Student: The target is a TetR family transcriptional regulator from Mycobacteriales: MERPTPDRPVGRDAVRRAVLGTARRLFAARGPRASLREVAEAAGVNLGLIHRHVGNKDDLLSAVLEEGLRHGTARLGSRDDAGDALRSMLLGAAANPDFSRLLVWLSLDPGAVGRPLLDTSTRPARAVARMTDPPPASDLHLALALTVVYAWPVLSEQILDVLELAPAERDGVDSRMADLLAEIVTGSEPGSASGPGSGSGSGSGG

The starting design is a 75-residue minibinder: DDDDDDEEAIREIRELMDELEEAAERGDKDEVVRIAKRLFRVAVKAIARGTLDKDRRREARRALFTAMLALQLLA

Predicted complex (target, then binder):
């Protein structure tokens, strides 16, 4: 007697979810060069189903990245200052390490050797950062904060292992790191809420 | 064919980066978010195609992370 098993994805939505989850893990582990065939094999579906339900590799990688970004931004419900935004970015990135690893893979593309993880010094990036209130204390404060956001989810276990933190000491470490990051990015003293959250007229042109 | 698609994508990225800066300088958060969503999608698809040369890949990556920054700071 043949019965469908609950372990195999059934229907369009289940197949799509299984493929996206598998692709996220594979792209995080092997980089964005992992093939649709590798994804199909790992997800237990044939390649034709991926083409039908998701599309080509471009569509699959795009869907994985959009999913990761959506989860990161969904943790904030409202506009906040640069510190609160970076705090939320760190916590979101720590909760989704596969997405963080994929972003690192994209940054390490051939020809990127010797460059910082992010190039945040573009005029649009500066203009966007200045829309927060309070804004980052400087371009370097923002660059430091973003480096930690992207590196911490990938490297934190290794760093904490080297520092010999016990499992109990690791509880809440992501939150404590997020708090430090929020304070650093605005140039605030630890525990102070100093902010020239002054009026909207403090426009900083780029 | 791929070169045409890559050229078109990079042209759109450059245009969206300029529009993003202009919207941000005006303080128009809703428009910044709208532009950043489009910029993210265009940059991701261009990168995912895997046919960009080294300089175009760097430009698309810069746009991707600029869009992510805008969405994560402001959305």
């Amino acid at each position: 007697m043949e019965r469908p098993t609950p372990d195999r994805p059934v229907g369009r939505d289940a197949v799509r979810r299984a493929v996206l989850g598998t692709a996220r893990r594979l792209f995080a582990a092997r980089g964005p060069r992992a093939s649709l065939r590798e994804v199909a094999e790992a997800a237990g579906v044939n390649l034709g189903l991926i083409h039908r339900h998701v599309g080509n590799k471009d569509d699959l990688l795009s869907a994985v990245l959009e999913e990761g970004l959506r989860h990161g931004t969904a943790r904030l419900g409202s506009r906040d200052d640069a510190g609160d935004a970076l705090r939320s970015m760190l916590l979101g990135a720590a909760a989704n390490p596969d997405f963080s690893r994929l972003l690192v893979w994209l940054s390490l593309d051939p020809g990127a050797v010797g460059r910082p993880l992010l190039d945040t010094s573009t005029r649009p990036a500066r203009a966007v950062a200045r829309m927060t209130d309070p804004p980052p204390a400087s371009d370097l404060h923002l660059a430091l904060a973003l480096t930690v956001v992207y590196a911490w989810p990938v490297l934190s276990e290794q760093i904490l292992d080297v520092l010999e933190l016990a499992p109990a000491e690791r509880d809440g470490v992501d939150s404590r790191m997020a708090d430090l990051l929020a304070e650093i990015v605005t140039g605030s003293e630890p525990g102070s809420a100093s902010g020239p959250g002054s009026g909207s007229g403090s426009g900083s042109g780029g | 064919d791929d070169d045409d698609d890559d050229e078109e994508a990079i042209r759109e990225i450059r245009e969206l980066m300029d529009e993003l800066e202009e919207a941000a300088e005006r303080g128009d958060k809703d428009e910044v978010v709208r532009i950043a969503k489009r910029l993210f999608r265009v940059a991701v698809k261009a990168i995912a195609r895997g046919t960009l040369d080294k300089d175009r890949r760097r430009e698309a990556r810069r746009a991707l992370f600029t869009a992510m920054l805008a969405l994560q700071l402001l959305a």

Where do they meet?

Tutor: Binder helix 1 lies against target P124, V128 and M131. Helix 2 follows the partly acidic target stretch from D58 to L69, and helix 3 covers hydrophobic residues such as L103 and L146 while reaching loop residue D109. All structures and binding outcomes here are computational estimates, and none has been measured.

Student: Each round is compared with the incumbent, the best design so far. Do K29R, A48I and R61P weaken or strengthen the starting grip?

Tutor: They greatly weaken the predicted grip, leaving no reliable pose. Binder K29 grazes target M131, A48 rests on target D58 and L61, and R61 bonds to the target's L106 backbone and D109. Proline cannot make those bonds and probably distorts helix 3, though the substitutions are not tested separately.

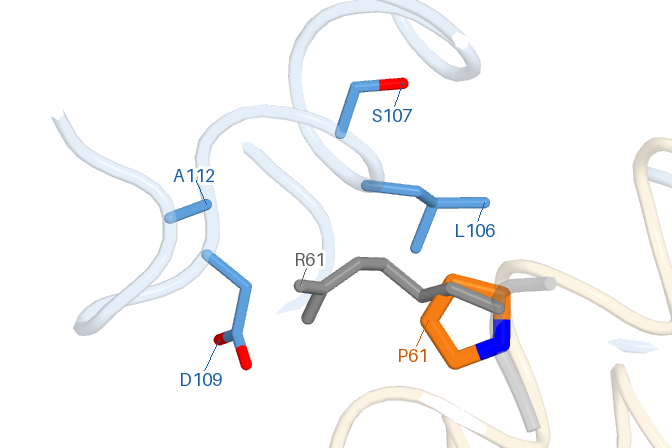
Binder R61P near target L106 and D109, with the old side chain gray, the new one orange and target residues blue. Dashes in these pictures mark polar contacts in a single prediction; a bond that most other predictions lack is treated as absent in the text.

Student: Describe the binding consequence of E21W, R62E and L71K.

Tutor: A steep predicted decline. In the incumbent, E21 meets target R123 and P124, R62 brushes target T122, and L71 sits against target L69. The variant cannot be placed with confidence, perhaps because lysine brings charge into that leucine pairing.

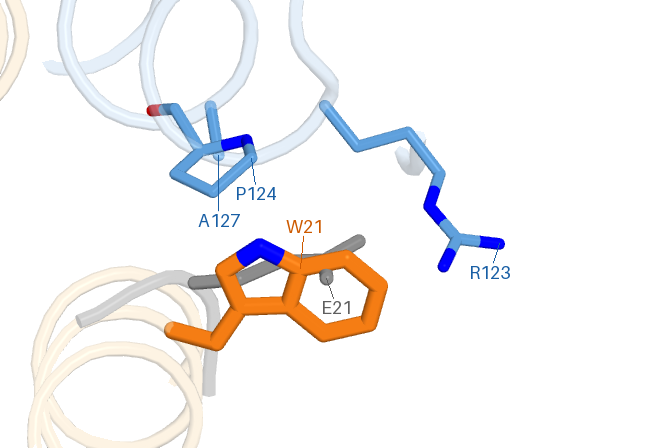
Binder E21W beside target R123, P124 and A127.

Student: Does the F65M, M68L and L74F variant bind more tightly than the incumbent?

Tutor: No, far less tightly in the model, with no settled pose. Binder F65 and M68 share target L103 and Y150, while L74 covers target V128 and M131. Removing a ring and shortening its neighbour may spoil the fit of helix 3, even though it stays hydrophobic.

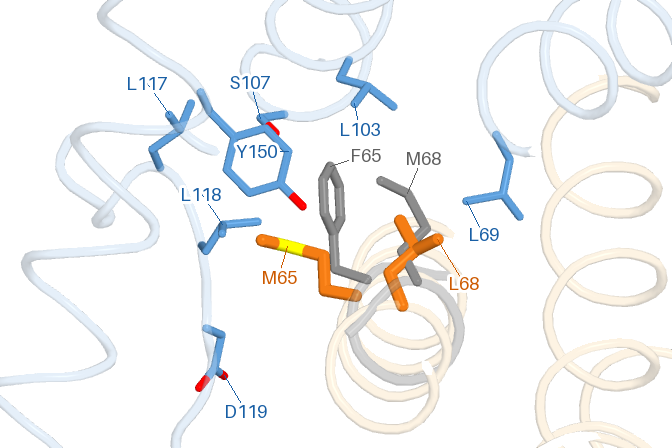
Binder M68L and F65M near target L69, L103 and Y150.

Student: Are M17I and A48K a gain-of-affinity pair?

Tutor: No, predicted affinity falls sharply, and the new contacts are uncertain. Binder M17 normally touches target P124. Lysine at 48 might seem suited to target D58, but the same spot borders target L61, which may prefer a compact nonpolar partner.

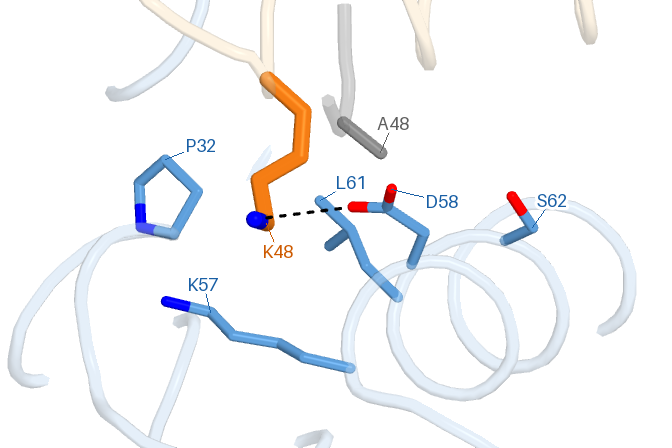
Binder A48K near target K57, D58 and L61.

Student: Do R41D, D55Y and R58Y loosen or tighten the grip?

Tutor: They tighten the modelled grip, and all three carry forward. Binder R58 only skims target R115, whereas Y58 lies against target A112 and L118. Y55 lightly touches target V113, where aspartate had no steady partner. Aromatic coverage of this loop plausibly outweighs two lost salt bridges, binder R41 to target E66 and binder R61 to target D109. R61 now leans on target S107.

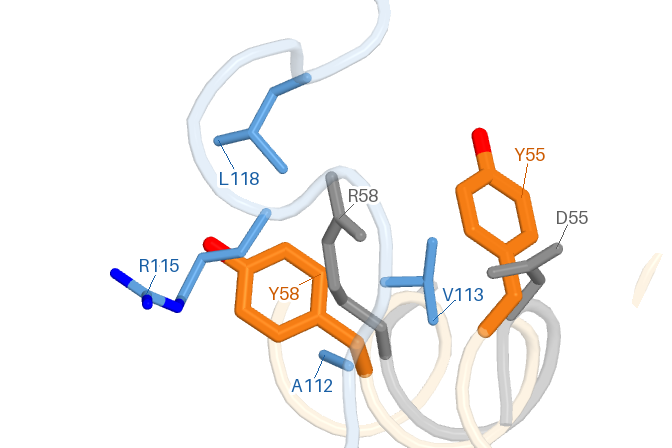
Binder R58Y and D55Y beside target A112, V113, R115 and L118.

Student: Briefly, what is the consequence of A24L, R57V and A70M?

Tutor: A large computed decline, with no dependable pose. Both binder alanines face target V128, so larger side chains may hold the helices off that surface. Valine also cannot keep the salt bridge from binder R57 to target D109.

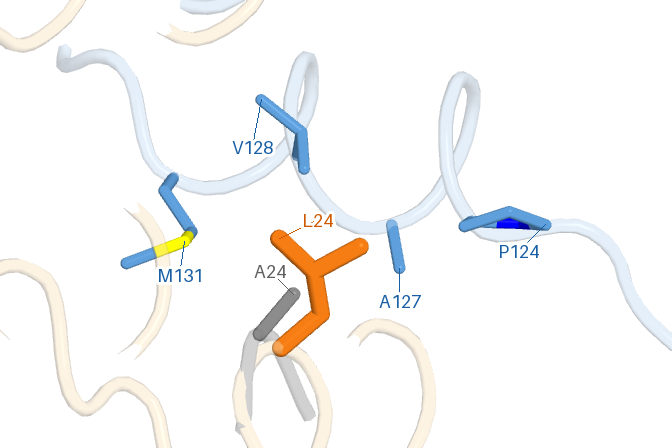
Binder A24L near target A127, V128 and M131.

Student: Does the V44E, R57E and L74D variant hold on more tightly?

Tutor: No, it is expected to hold far less tightly, and its placement is unclear. Binder V44 contacts target L61, S62 and L65, and L74 also has nonpolar partners, so acids there would probably shed water without compensation. Binder E57 could also repel target D109.

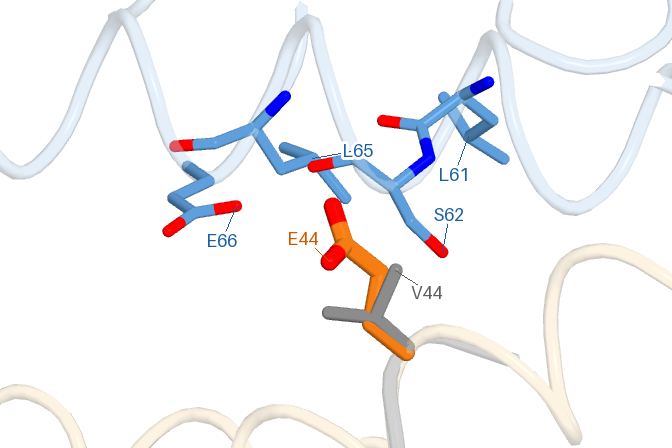
Binder V44E among target L61, S62, L65 and E66.

Student: Do A48V and Q72G bring a gain of affinity?

Tutor: Yes, predicted affinity improves, and both join the incumbent. Binder V48 keeps alanine's partners, target D58 and L61, perhaps filling the space better. Binder Q72 rests on target L69, T73 and M89, whereas glycine makes only glancing contacts. Removing that side chain may let helix 3 settle, since binder L69 now reaches target L142 and R61 hydrogen-bonds to the target's S107 backbone. Neither substitution can take sole credit.

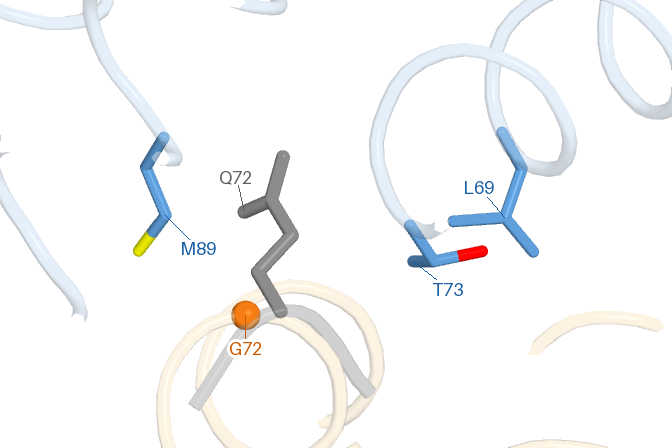
Binder Q72G near target L69, T73 and M89.

Student: Do V48A, L69M and L74F weaken or strengthen the grip?

Tutor: They weaken it greatly in the prediction, and no clear pose emerges. Binder L69 nestles among target A125, L142 and L146, where flexible methionine may fit poorly. The accompanying changes, trimming V48 and enlarging L74, blur the cause.

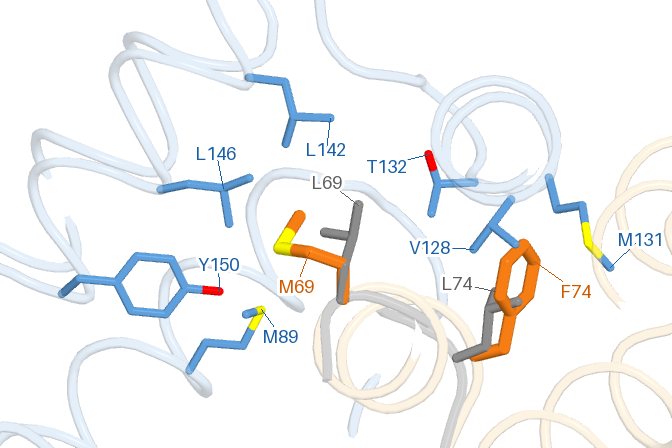
Binder L69M and L74F near target V128, M131, L142 and L146.

Student: Sum up the binding consequence of K29I and F65W.

Tutor: A severe predicted decline, without a trustworthy pose. In this incumbent, K29 forms a salt bridge with target D80, which isoleucine cannot do. Binder F65 meets target Y150, and tryptophan may be too bulky there.

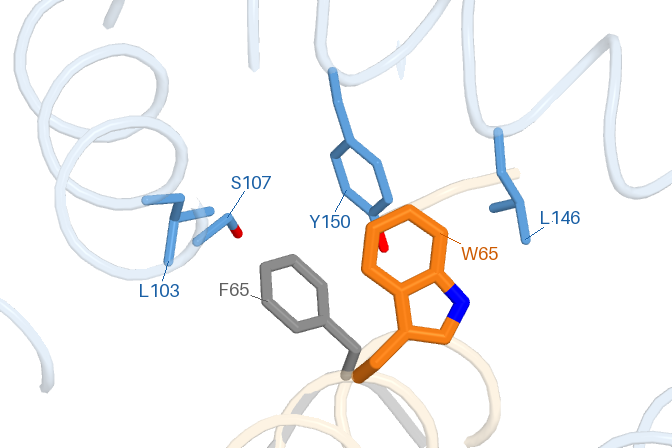
Binder F65W beside target L103, L146 and Y150.

Student: Is binding tighter with D18Q, E21P and L73R?

Tutor: No, modelled binding is much looser, and the arrangement is unresolved. Binder D18 hardly reaches the target, but E21 hydrogen-bonds to the target's R123 backbone, and L73 sits on target A129 and T132. Proline could kink helix 1, while arginine would bring a long, charged chain to a spot that suits leucine.

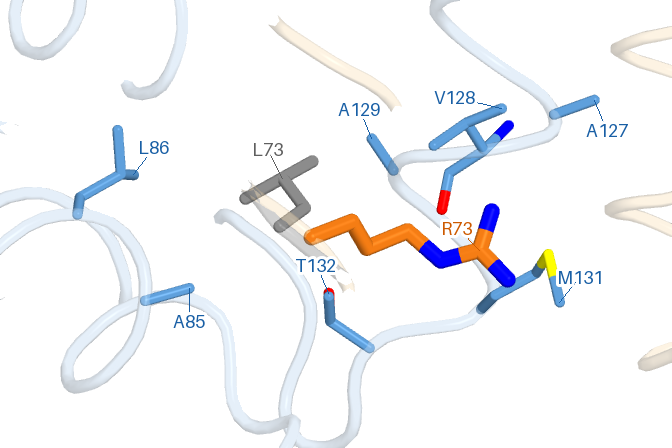
Binder L73R near target V128, A129 and T132.

Student: Are Y55H, R57S and R61N gain-of-affinity substitutions?

Tutor: No, together they greatly reduce computed affinity, leaving the pose in doubt. Binder Y55 lies on target R115 and P116, R57 pairs with target D109, and R61 bonds to target S107. The shorter replacements may fail to span those gaps.

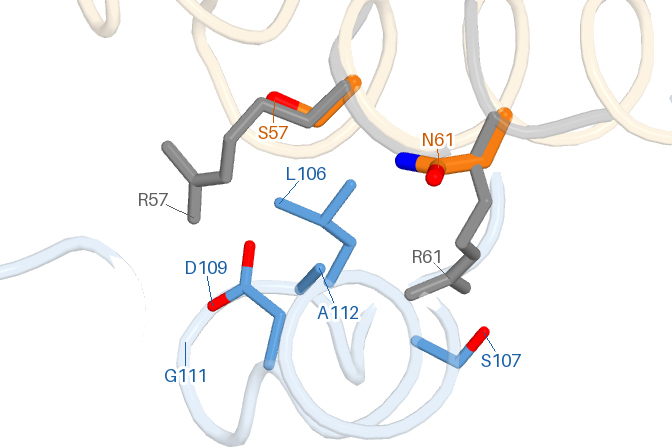
Binder R61N and R57S near target S107 and D109.

Student: What do Y55Q, A70E and L74Y do to the grip?

Tutor: They weaken the expected grip drastically, and no convincing complex results. Binder position 55 gives up its ring at the loop, while A70 and L74, both against target V128, acquire a charge and a hydroxyl respectively. That greasy patch probably accommodates such groups poorly.

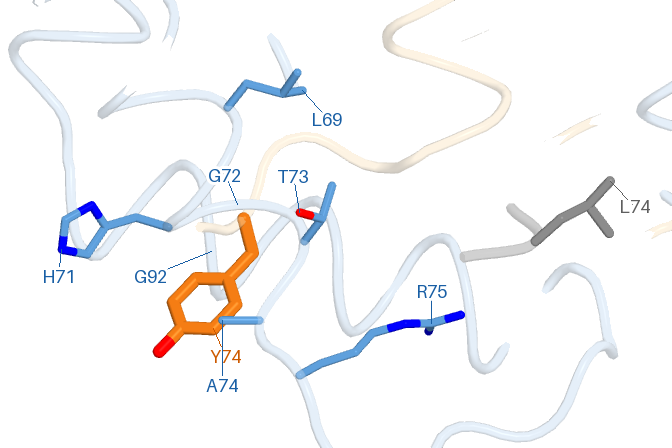
Binder L74Y with target L69, T73 and R75.

Student: Describe the binding consequence of Y58R and R61Q.

Tutor: Decline, as predicted. Binder Y58 by now only brushes target L118, and R58 actually gains contact with target R115 and P116. However, Q61 loses arginine's hydrogen bond to target S107 and scarcely touches it, while binder F40 loses target E66. Those losses seem to outweigh the gain.

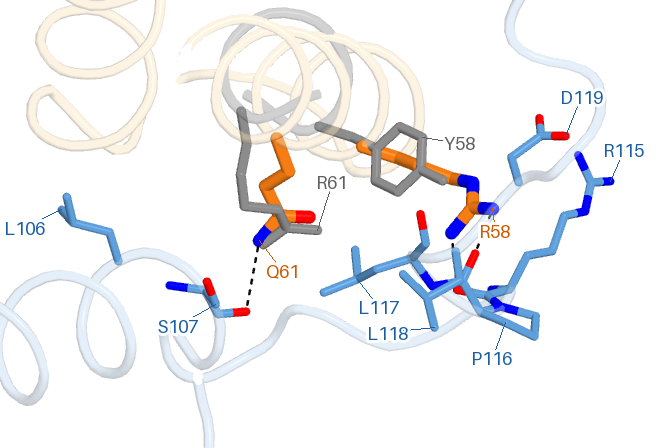
Binder Y58R and R61Q near target S107, R115 and P116.

Student: Does the D18R, E21Y and L74F variant bind more tightly than the incumbent?

Tutor: Yes, more tightly in the model, and all three are kept. Binder R18 has no steady partner, where aspartate grazed target T122. Y21 gives up glutamate's backbone hydrogen bond but spreads across target T122, P124 and A127. F74 retains target V128 and M131 and adds T132, while binder V32 and L73 gain target V128. Broader coverage here may offset contacts lost by binder L20, F40 and V44. L74F also appears in two much poorer variants, so its company evidently matters.

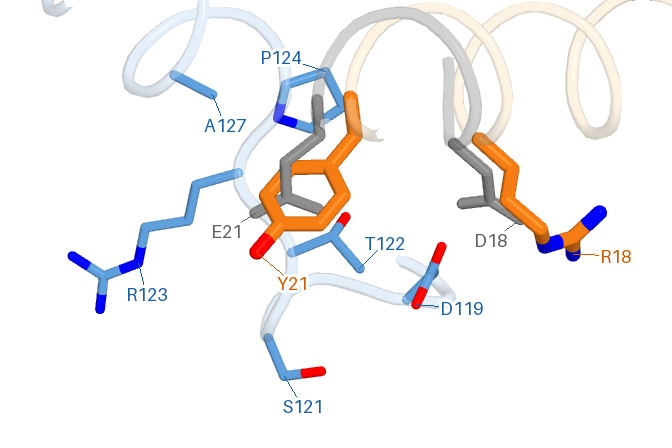
Binder E21Y and D18R near target T122, P124 and A127.

Student: Which design is best overall?

Tutor: This incumbent, carrying D18R, E21Y, R41D, A48V, D55Y, R58Y, Q72G and L74F. It has a confidently modelled interface and is predicted to bind far better than the start: DDDDDDEEAIREIRELMRELYEAAERGDKDEVVRIAKRLFDVAVKAIVRGTLDKYRRYEARRALFTAMLALGLFA

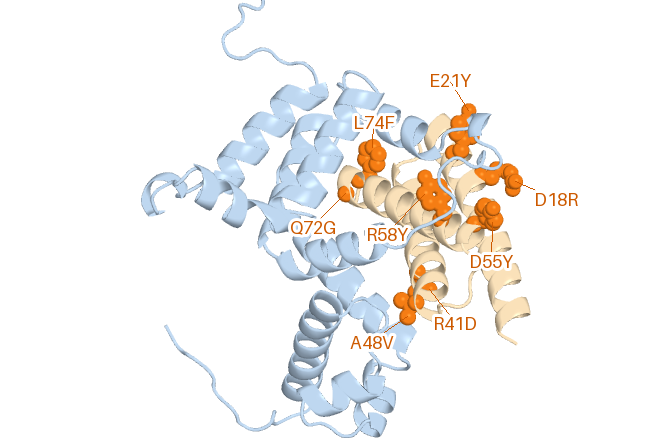
The whole final complex, with the target pale blue, the binder pale orange and side chains that differ from the start as orange spheres.

Student: So what does this target want from a binder?

Tutor: The predictions favor a closely fitted hydrophobic core. Binder Y21, L73 and F74 cover the target helix around P124 to M131, with small A24 and A70 where the surfaces approach closely. Binder F65, M68 and L69 engage target F99, L103, L142 and L146, while F40, V44 and V48 supply nonpolar partners for target L61 and L65. At binder position 72, glycine offers a backbone hydrogen bond to target R79.

Around the rim, they favor long basic side chains: binder K29, K45 and R57 pair with target D80, D59 and D109, and R61 reaches target S107. Tyrosines at binder 55 and 58 appear to suit the neighbouring loop.

They disfavor prolines within helices, charges facing hydrophobic patches, extra bulk at binder 24, 65 or 70, and shortening R57 or R61. Because the substitutions all come in groups, each single-position preference remains an inference.